The target was a helix-turn-helix transcriptional regulator from Megamonas, possibly a single domain of it.

Target sequence: MSRLQVFILAELNVAQAFKKVRGITVKELADRIPIKSPVDTVYRNIKILIDEGFVEKGIKVGKSDSYYITEAGIVALKKEKN

Starting minibinder sequence: SGLSQAEKMKKVNKFEDKLNKKVEENEELEEEETTIRMAELIRKIFSSGHASDREVRELERLLKKVLAQ

Predicted starting complex, target first:
Amino acid sequence: MSRLQVFILAELNVAQAFKKVRGITVKELADRIPIKSPVDTVYRNIKILIDEGFVEKGIKVGKSDSYYITEAGIVALKKEKN
Amino acid sequence: SGLSQAEKMKKVNKFEDKLNKKVEENEELEEEETTIRMAELIRKIFSSGHASDREVRELERLLKKVLAQ
């Protein structure tokens, strides 16, 4: 996983975004991760994480799509950790 | 009679669990305005750590609408 992908998973985990109801938006992620990254770059990496089964789409926040971390994503995050 | 904050938050967690289960059973509900409104209110309550009587009643009303679909 790239460093940005690890930061995305870590933020979803810290935010307790574990369910469709708890999903958070790309803008919220981009604002919270410790690396400043454009929203489009964060979104591209979310798509990769979805393809890998580590992230899934949640219930919309207003008109924006939201995302949450899967069990597989949590396991992958733990393998990358400290 | 008023519920304690602990009792209100327990109800909110129960409402969240029911919503999540219903949406998992019927993914089309993810796009429904009622579902989106309910999730938004749940997020607000958990973010603040506080649920008002009105918010608890509104969640119950929204859940009934979601379950009726």

Every structure and every effect on binding described here was predicted by computation, and none was measured.

The first mutant was E16F/E27I. In the starting binder, E16 on helix 1 lay against target V21 and R22 and formed a salt bridge with the arginine, while E27 on helix 2 only grazed target K20. Predicted affinity decreased sharply, and the complex could no longer be modelled reliably. Removing acids that faced basic target residues was a plausible cause, although the two replacements could not be separated.

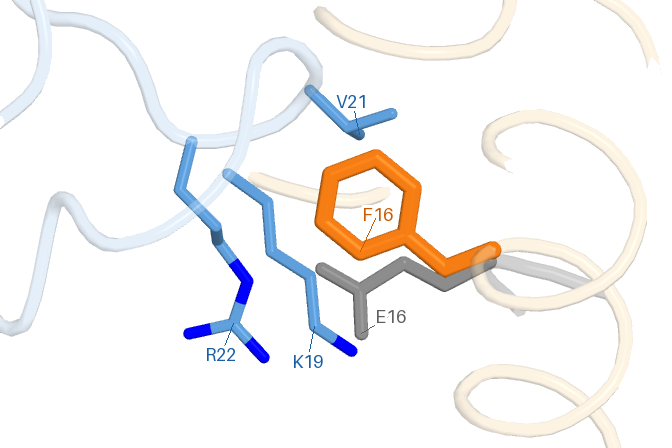
E16F laid onto the earlier pose beside target K19, V21 and R22, with the old side chain in gray, the new one in orange and target residues in blue. The close-ups each come from a single predicted structure, whose polar contacts are dashed; some don't hold up in repeat predictions, and the text doesn't count them.

The mutant D17Q/E27D/R43L/F46Y again altered E27, along with D17, which was salt-bridged to target K19. On helix 3, R43 hydrogen-bonded to the backbone of target V21, G23 and I59 and rested on V61, and F46 lay against target R22. The combination was computed to be strongly unfavorable, with no dependable binding mode. Glutamine lacks the charge of aspartate and a leucine side chain cannot donate hydrogen bonds, so either loss might have contributed.

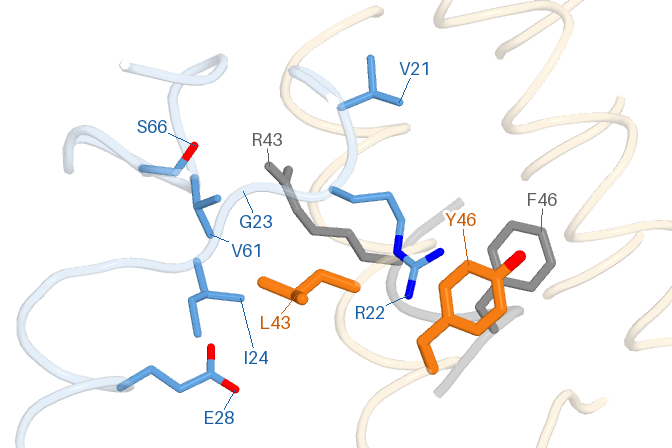
R43L and F46Y near target V21, R22, G23, E28 and V61.

In E30R/I36D/A39R/R43Y, the binder's R43 was replaced together with E30, which formed a salt bridge with target K20, and with I36 and A39, which touched target K60 and I59 respectively. A large decrease in predicted affinity followed, and the binder's position became uncertain. The mutant reversed a charge opposite a lysine and put charged groups at two nonpolar contacts, leaving several possible explanations.

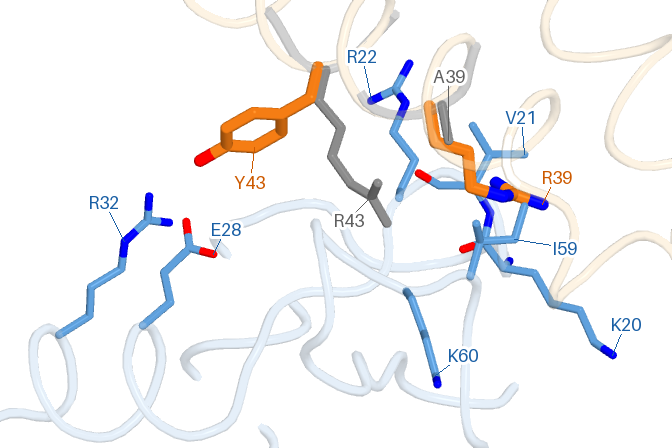
R43Y and A39R, placed on the earlier pose, near target V21, R22, E28 and I59.

E16Q alone exchanged the binder glutamate that paired with target R22 and touched V21 for its neutral amide. This was computed to be highly unfavorable, and no trustworthy complex emerged. Because glutamine is nearly the same size and shape as glutamate, the result suggested that the negative charge itself mattered beside this basic target loop.

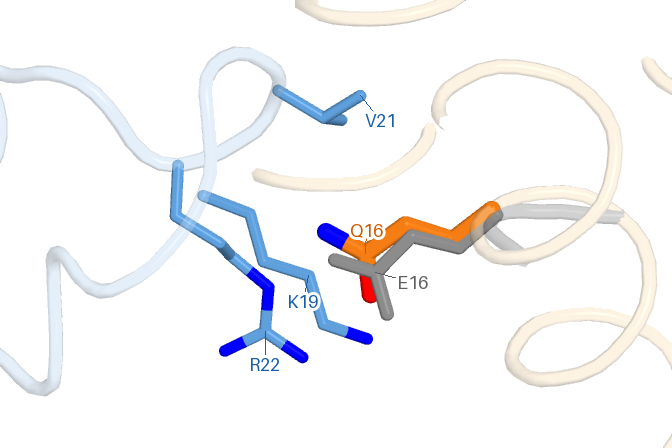
E16Q on the earlier pose, with target K19, V21 and R22.

E27M/R43L combined a replacement at the binder's marginal contact with target K20 and another at the arginine that bonded to the target backbone. Predicted affinity fell steeply, leaving no credible pose. R43 had been much more involved in the interface and was the likelier source of the loss, but an effect of E27M could not be excluded.

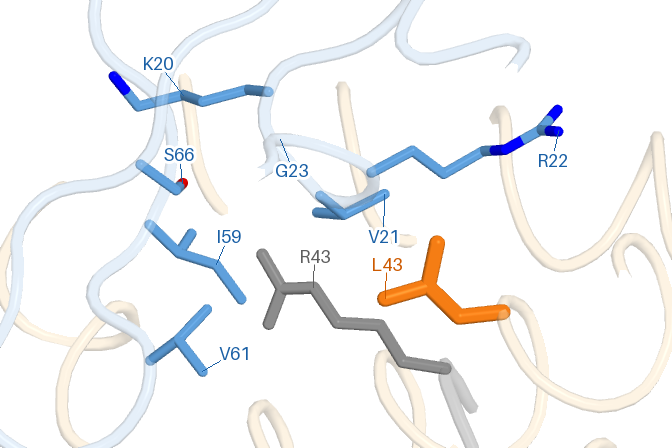
R43L among target V21, G23, I59 and V61.

The mutant V23Q/R43Q placed glutamine both at binder position 43 and at V23, a helix 1 residue that lightly brushed target K20 and I59. It too was computed to be very unfavorable, and the binder could not be placed with confidence. Glutamine can donate hydrogen bonds but lacks the reach and charge of arginine. That shortfall, or the added polarity at position 23, may have been responsible.

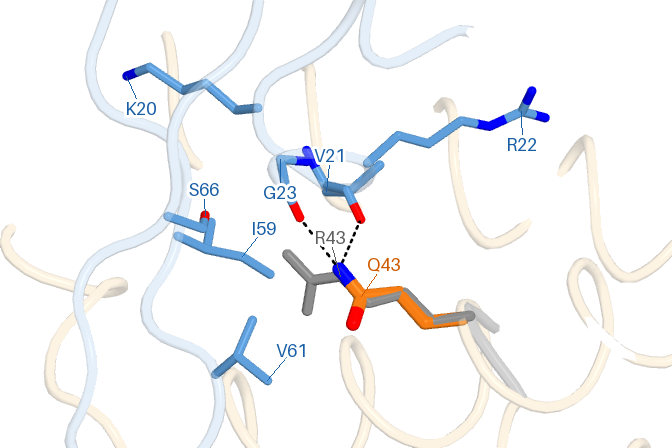
R43Q with target V21, G23, I59 and V61.

L19N changed only the helix 1 leucine that sat against target V21. The decrease in predicted affinity was large, and no reliable arrangement of the two chains was found. Asparagine is smaller and polar, and it probably could not provide the hydrophobic cover that leucine gave the valine.

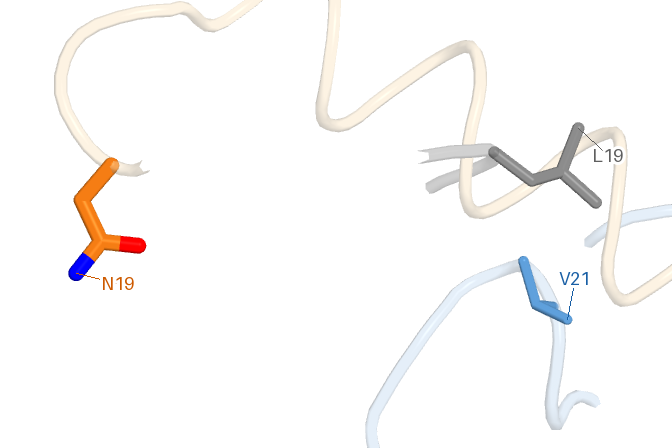
L19N superimposed on the earlier pose beside target V21.

F46R replaced the binder's aromatic ring lying against target R22 with an arginine. Predicted affinity increased, and this mutant became the running best. R46 still lay against R22, despite their like charges. Elsewhere, binder L19 reached target I59, N20 gained a hydrogen bond to the backbone of target V21, and E30 met target G58. Binder I42 lost its packing on V21, and R43 lost its bonds to the V21 and I59 backbone. Arginines can stack through their flat guanidinium groups, but the gain may equally have come from this resettling of the interface.

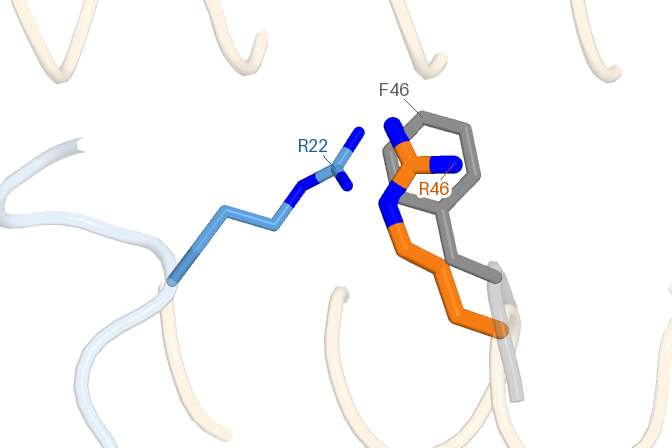
F46R beside target R22.

N20F/R46L was built on that design. Binder N20 had touched target K19 and V21 and hydrogen-bonded to the backbone of K20 and V21, while R46 adjoined target R22. The pair was computed to be strongly unfavorable and gave no convincing complex. Phenylalanine could not make the side-chain hydrogen bonds of an amide, and R46L removed the arginine just gained, so both were plausible causes.

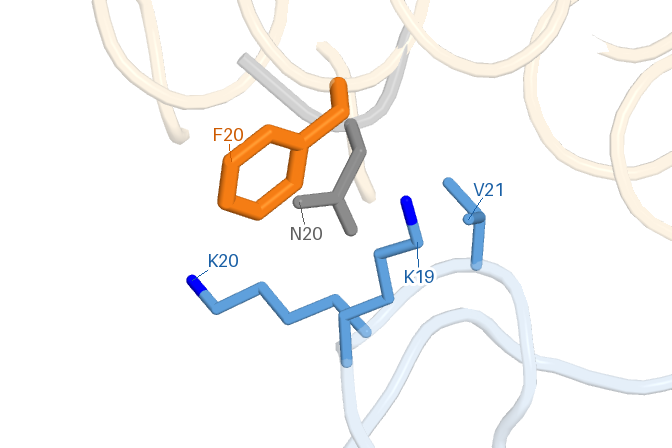
N20F with target K19, K20 and V21.

T35L enlarged a binder residue on helix 3 that rested on target I59. Predicted affinity decreased. The leucine still touched I59, but binder L19 and V23 lost their contacts with it, and E30 lost its contact with target G58. The larger side chain probably crowded a site shared by several binder residues, at a cost that its greater hydrophobicity did not repay.

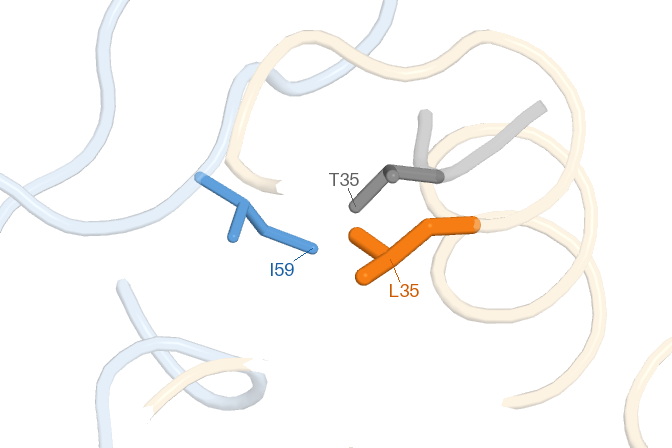
T35L against target I59.

In N20D/E27I, the binder asparagine bonded to the backbone of target K20 and V21 became an acid, and the glutamate at the fringe of target K20 became nonpolar. The mutant was computed to be unfavorable. D20 retained target K19 and the bond to K20 but lost V21, while I27 remained marginal. Binder R43 regained its bond to V21, but V23 left target I59, and E30 lost both its contact with target G58 and its main-chain bond to K60. The inability of an aspartate side chain to donate a hydrogen bond may have contributed.

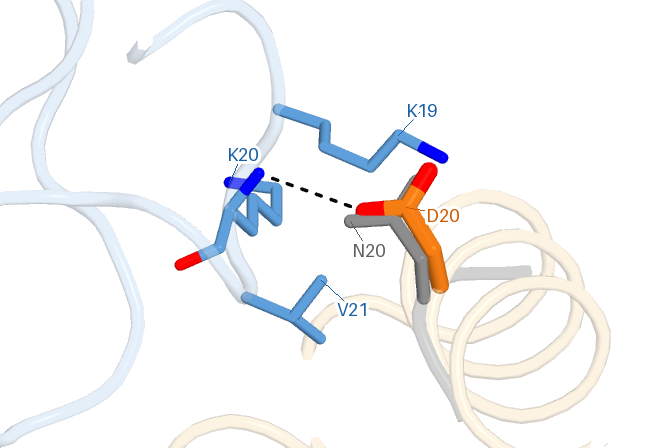
N20D beside target K19, K20 and V21.

The next mutant, E16F/E27A/E30S/R46Q, replaced three binder acids and R46, the neighbor of target R22. In the running best, E16 formed salt bridges with target K19 and R22, and E27 skimmed target K20. E30 paired with that lysine, touched target G58 and bonded through its main chain to K60. Predicted affinity dropped greatly, and no pose could be trusted. Stripping so much negative charge from opposite a basic surface was a likely reason, consistent with E16Q.

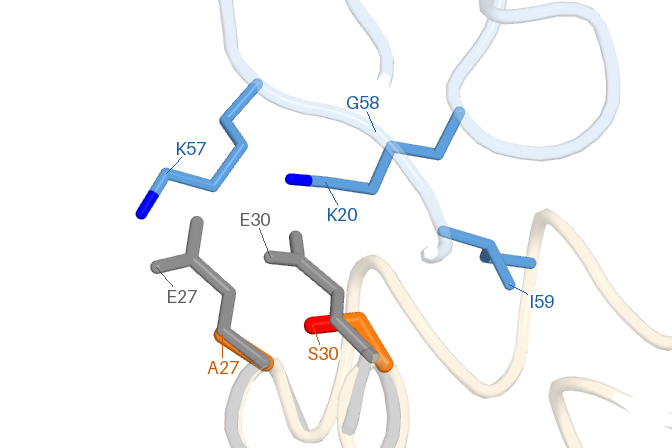
E30S and E27A, overlaid on the earlier pose, with target K20, K57, G58 and I59.

E16D/N20H/A39I/R43N altered the binder residues facing target K19 to R22 at positions 16 and 20, the alanine against target I59, and R43, which now bonded to the G23 backbone and touched V61. The set was computed to be highly unfavorable, and the binding mode was left unresolved. Aspartate kept the charge at position 16 with less reach, and isoleucine added bulk beside I59, but no single replacement could be blamed.

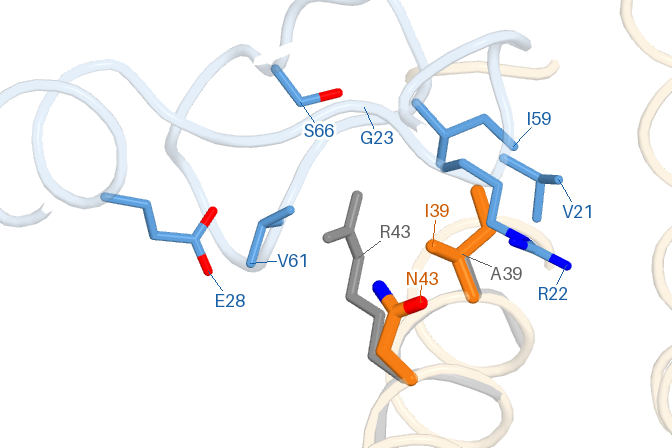
R43N and A39I on the earlier pose, near target V21, G23, I59 and V61.

E40A removed a helix 3 glutamate that had no persistent contact with the target. Predicted affinity increased, and the replacement joined F46R in the running best. The alanine made no lasting contact either, so the contacts did not explain the gain. Its high helix propensity might have steadied the helix bearing binder A39 and R43.

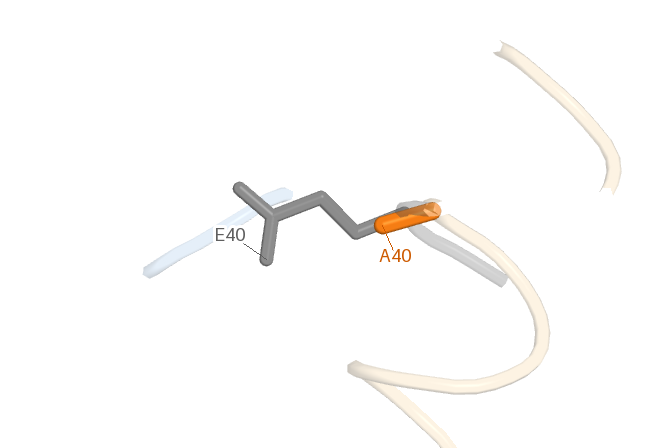
E40A, with no target residue close enough to be drawn.

In G2N/E27P/V56L/K64A, only binder E27 had a steady target partner, having by then formed a salt bridge with K20. G2 lay in the binder's N-terminal loop, and V56 and K64 in helix 4. The mutant was computed to be favorable, and all four replacements were carried forward. None of the new residues engaged the target consistently, which showed that the E27 salt bridge was dispensable in this setting. An indirect effect on the binder's fold was possible, but its source could not be assigned.

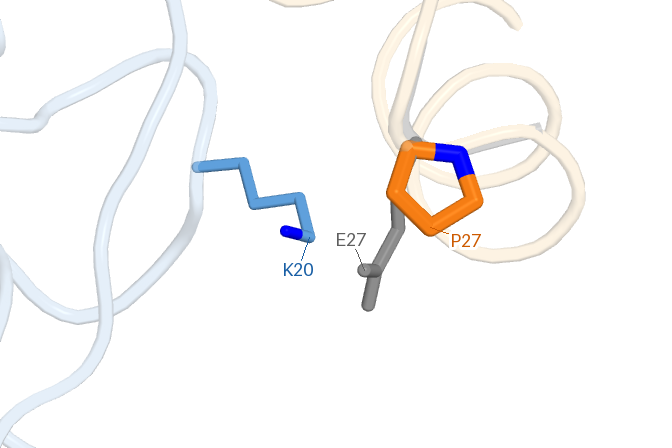
E27P and target K20.

N20D/E30K/E31T/T35K revisited the binder's amide beside target K19 to V21 and its threonine on target I59. It also replaced E30, which paired with target K20 and contacted G58 to K60, and E31, which touched target K60 near D65. Predicted affinity decreased markedly. D20 lost the bond to the V21 backbone, K30 and T31 made no steady contacts, and K35 hardly reached I59. Binder L19 also left I59, although I36 gained contact with it and E24 formed a salt bridge with target K20. Repulsion between the added lysines and the basic target may have loosened the interface.

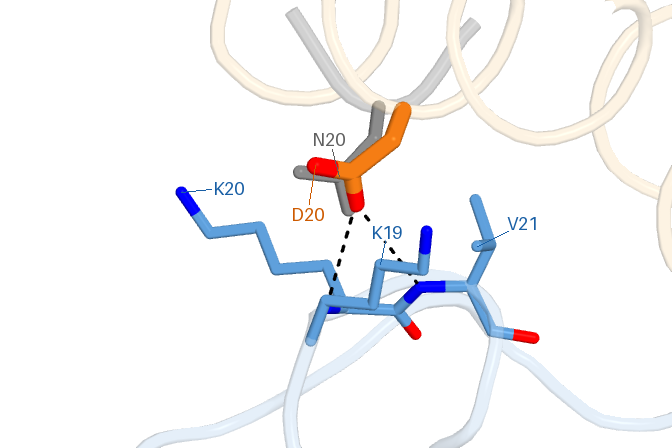
N20D with the target loop residues K19, K20 and V21.

N20Q/E30K/T35K/I42L introduced the same two lysines, lengthened the binder's backbone-bonding amide at position 20, and replaced I42, which lay just within reach of target V21. The result was computed to be strongly unfavorable. Q20 preserved the contacts of asparagine, but K30 only skirted target K57 to K60, K35 scarcely met I59, and L42 had no steady partner. Binder L19 and V23 came away from I59, and E24 from target K20. The lysines shared with the previous mutant were the likeliest cause, though neither was tested alone.

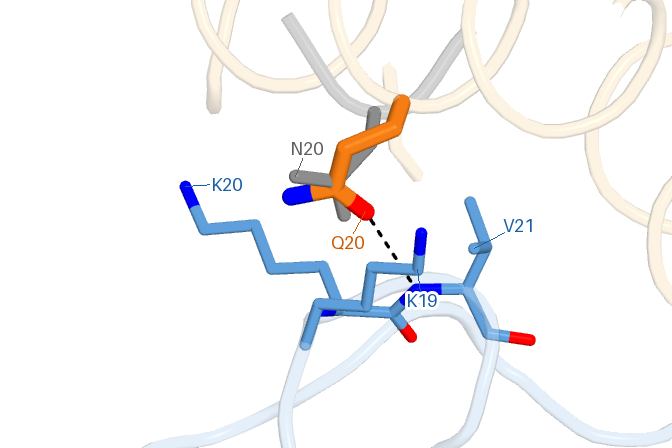
N20Q near target K19, K20 and V21.

N20Q/E33G paired the same lengthening of the amide, bonded to the backbone of target K20 and V21, with replacement of a helix 3 glutamate that had no regular target contact. Predicted affinity increased, and both replacements entered the running best. Q20 kept those hydrogen bonds and now lay against target K19 and K20 rather than K19 and V21. G33 made no steady contact, and binder R43 lost its bond to target G23. The longer amide may have fitted the loop better, or glycine may have adjusted the start of helix 3.

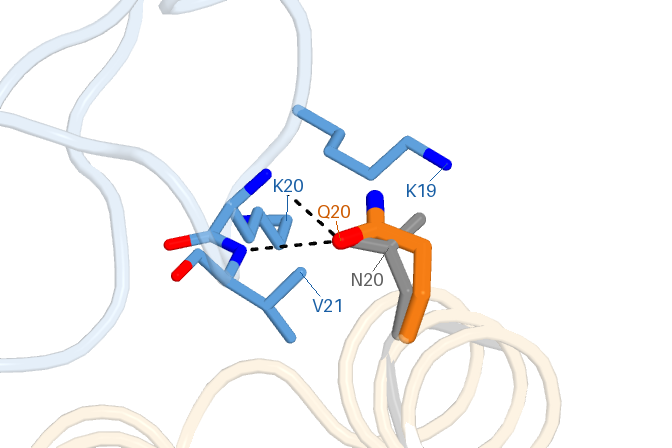
N20Q alongside target K19, K20 and V21.

I36P placed proline at the helix 3 position where the binder leaned on target K60. A large decrease in predicted affinity resulted. P36 still touched K60, and binder E16 and E30 gained packing against target R22 and K20 respectively. However, Q20 and V23 lost their packing on K20, and E30 lost target G58. Proline lacks a backbone amide hydrogen and may have distorted the helix, shifting contacts well beyond its own.

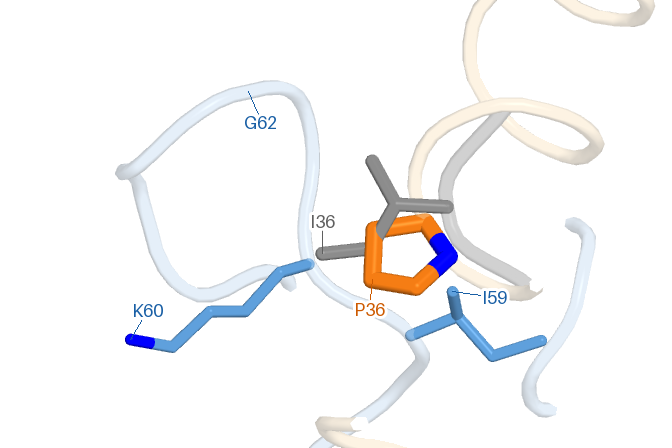
I36P with target I59, K60 and G62.

The best design overall thus carried G2N/N20Q/E27P/E33G/E40A/F46R/V56L/K64A. Its predicted affinity was far higher than that of the starting binder, and its interface was modelled with confidence.

Final sequence: SNLSQAEKMKKVNKFEDKLQKKVEENPELEEEGTTIRMAALIRKIRSSGHASDRELRELERLLAKVLAQ

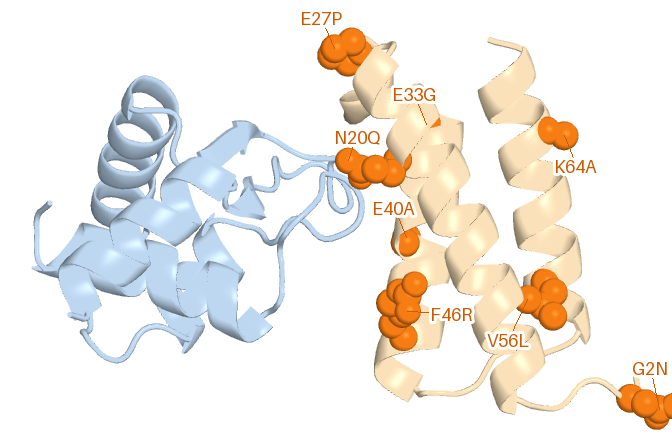
The final complex, with the target in pale blue, the binder in pale orange and the side chains that differ from the start as orange spheres.

Taken together, the predictions favored a binder that met two basic target stretches, K19 to R22 and K57 to K60, with acids while covering their hydrophobic residues. Binder E16 paired with target K19 and R22, D17 with K19, E30 with K20, and E31 with K57, although only the charge of E16 was tested in isolation. Position 19 called for a hydrophobic side chain against target V21 and I59, and position 20 for an amide bonded to the K20 and V21 backbone. Compact residues, V23, T35 and A39, surrounded target I59, while I36 supported target K60. Arginine was preferred to phenylalanine at position 46. R43 ended in a salt bridge with target E28, and every mutant lacking it was computed to be strongly unfavorable, though each also carried other replacements.

The predictions argued against neutralizing binder E16, making L19 polar, enlarging T35 or placing proline at position 36. With less certainty, they also disfavored aspartate at position 20 and a positive charge at position 30. Positions without steady target contact remained worth varying, as the predicted gain from E40A showed.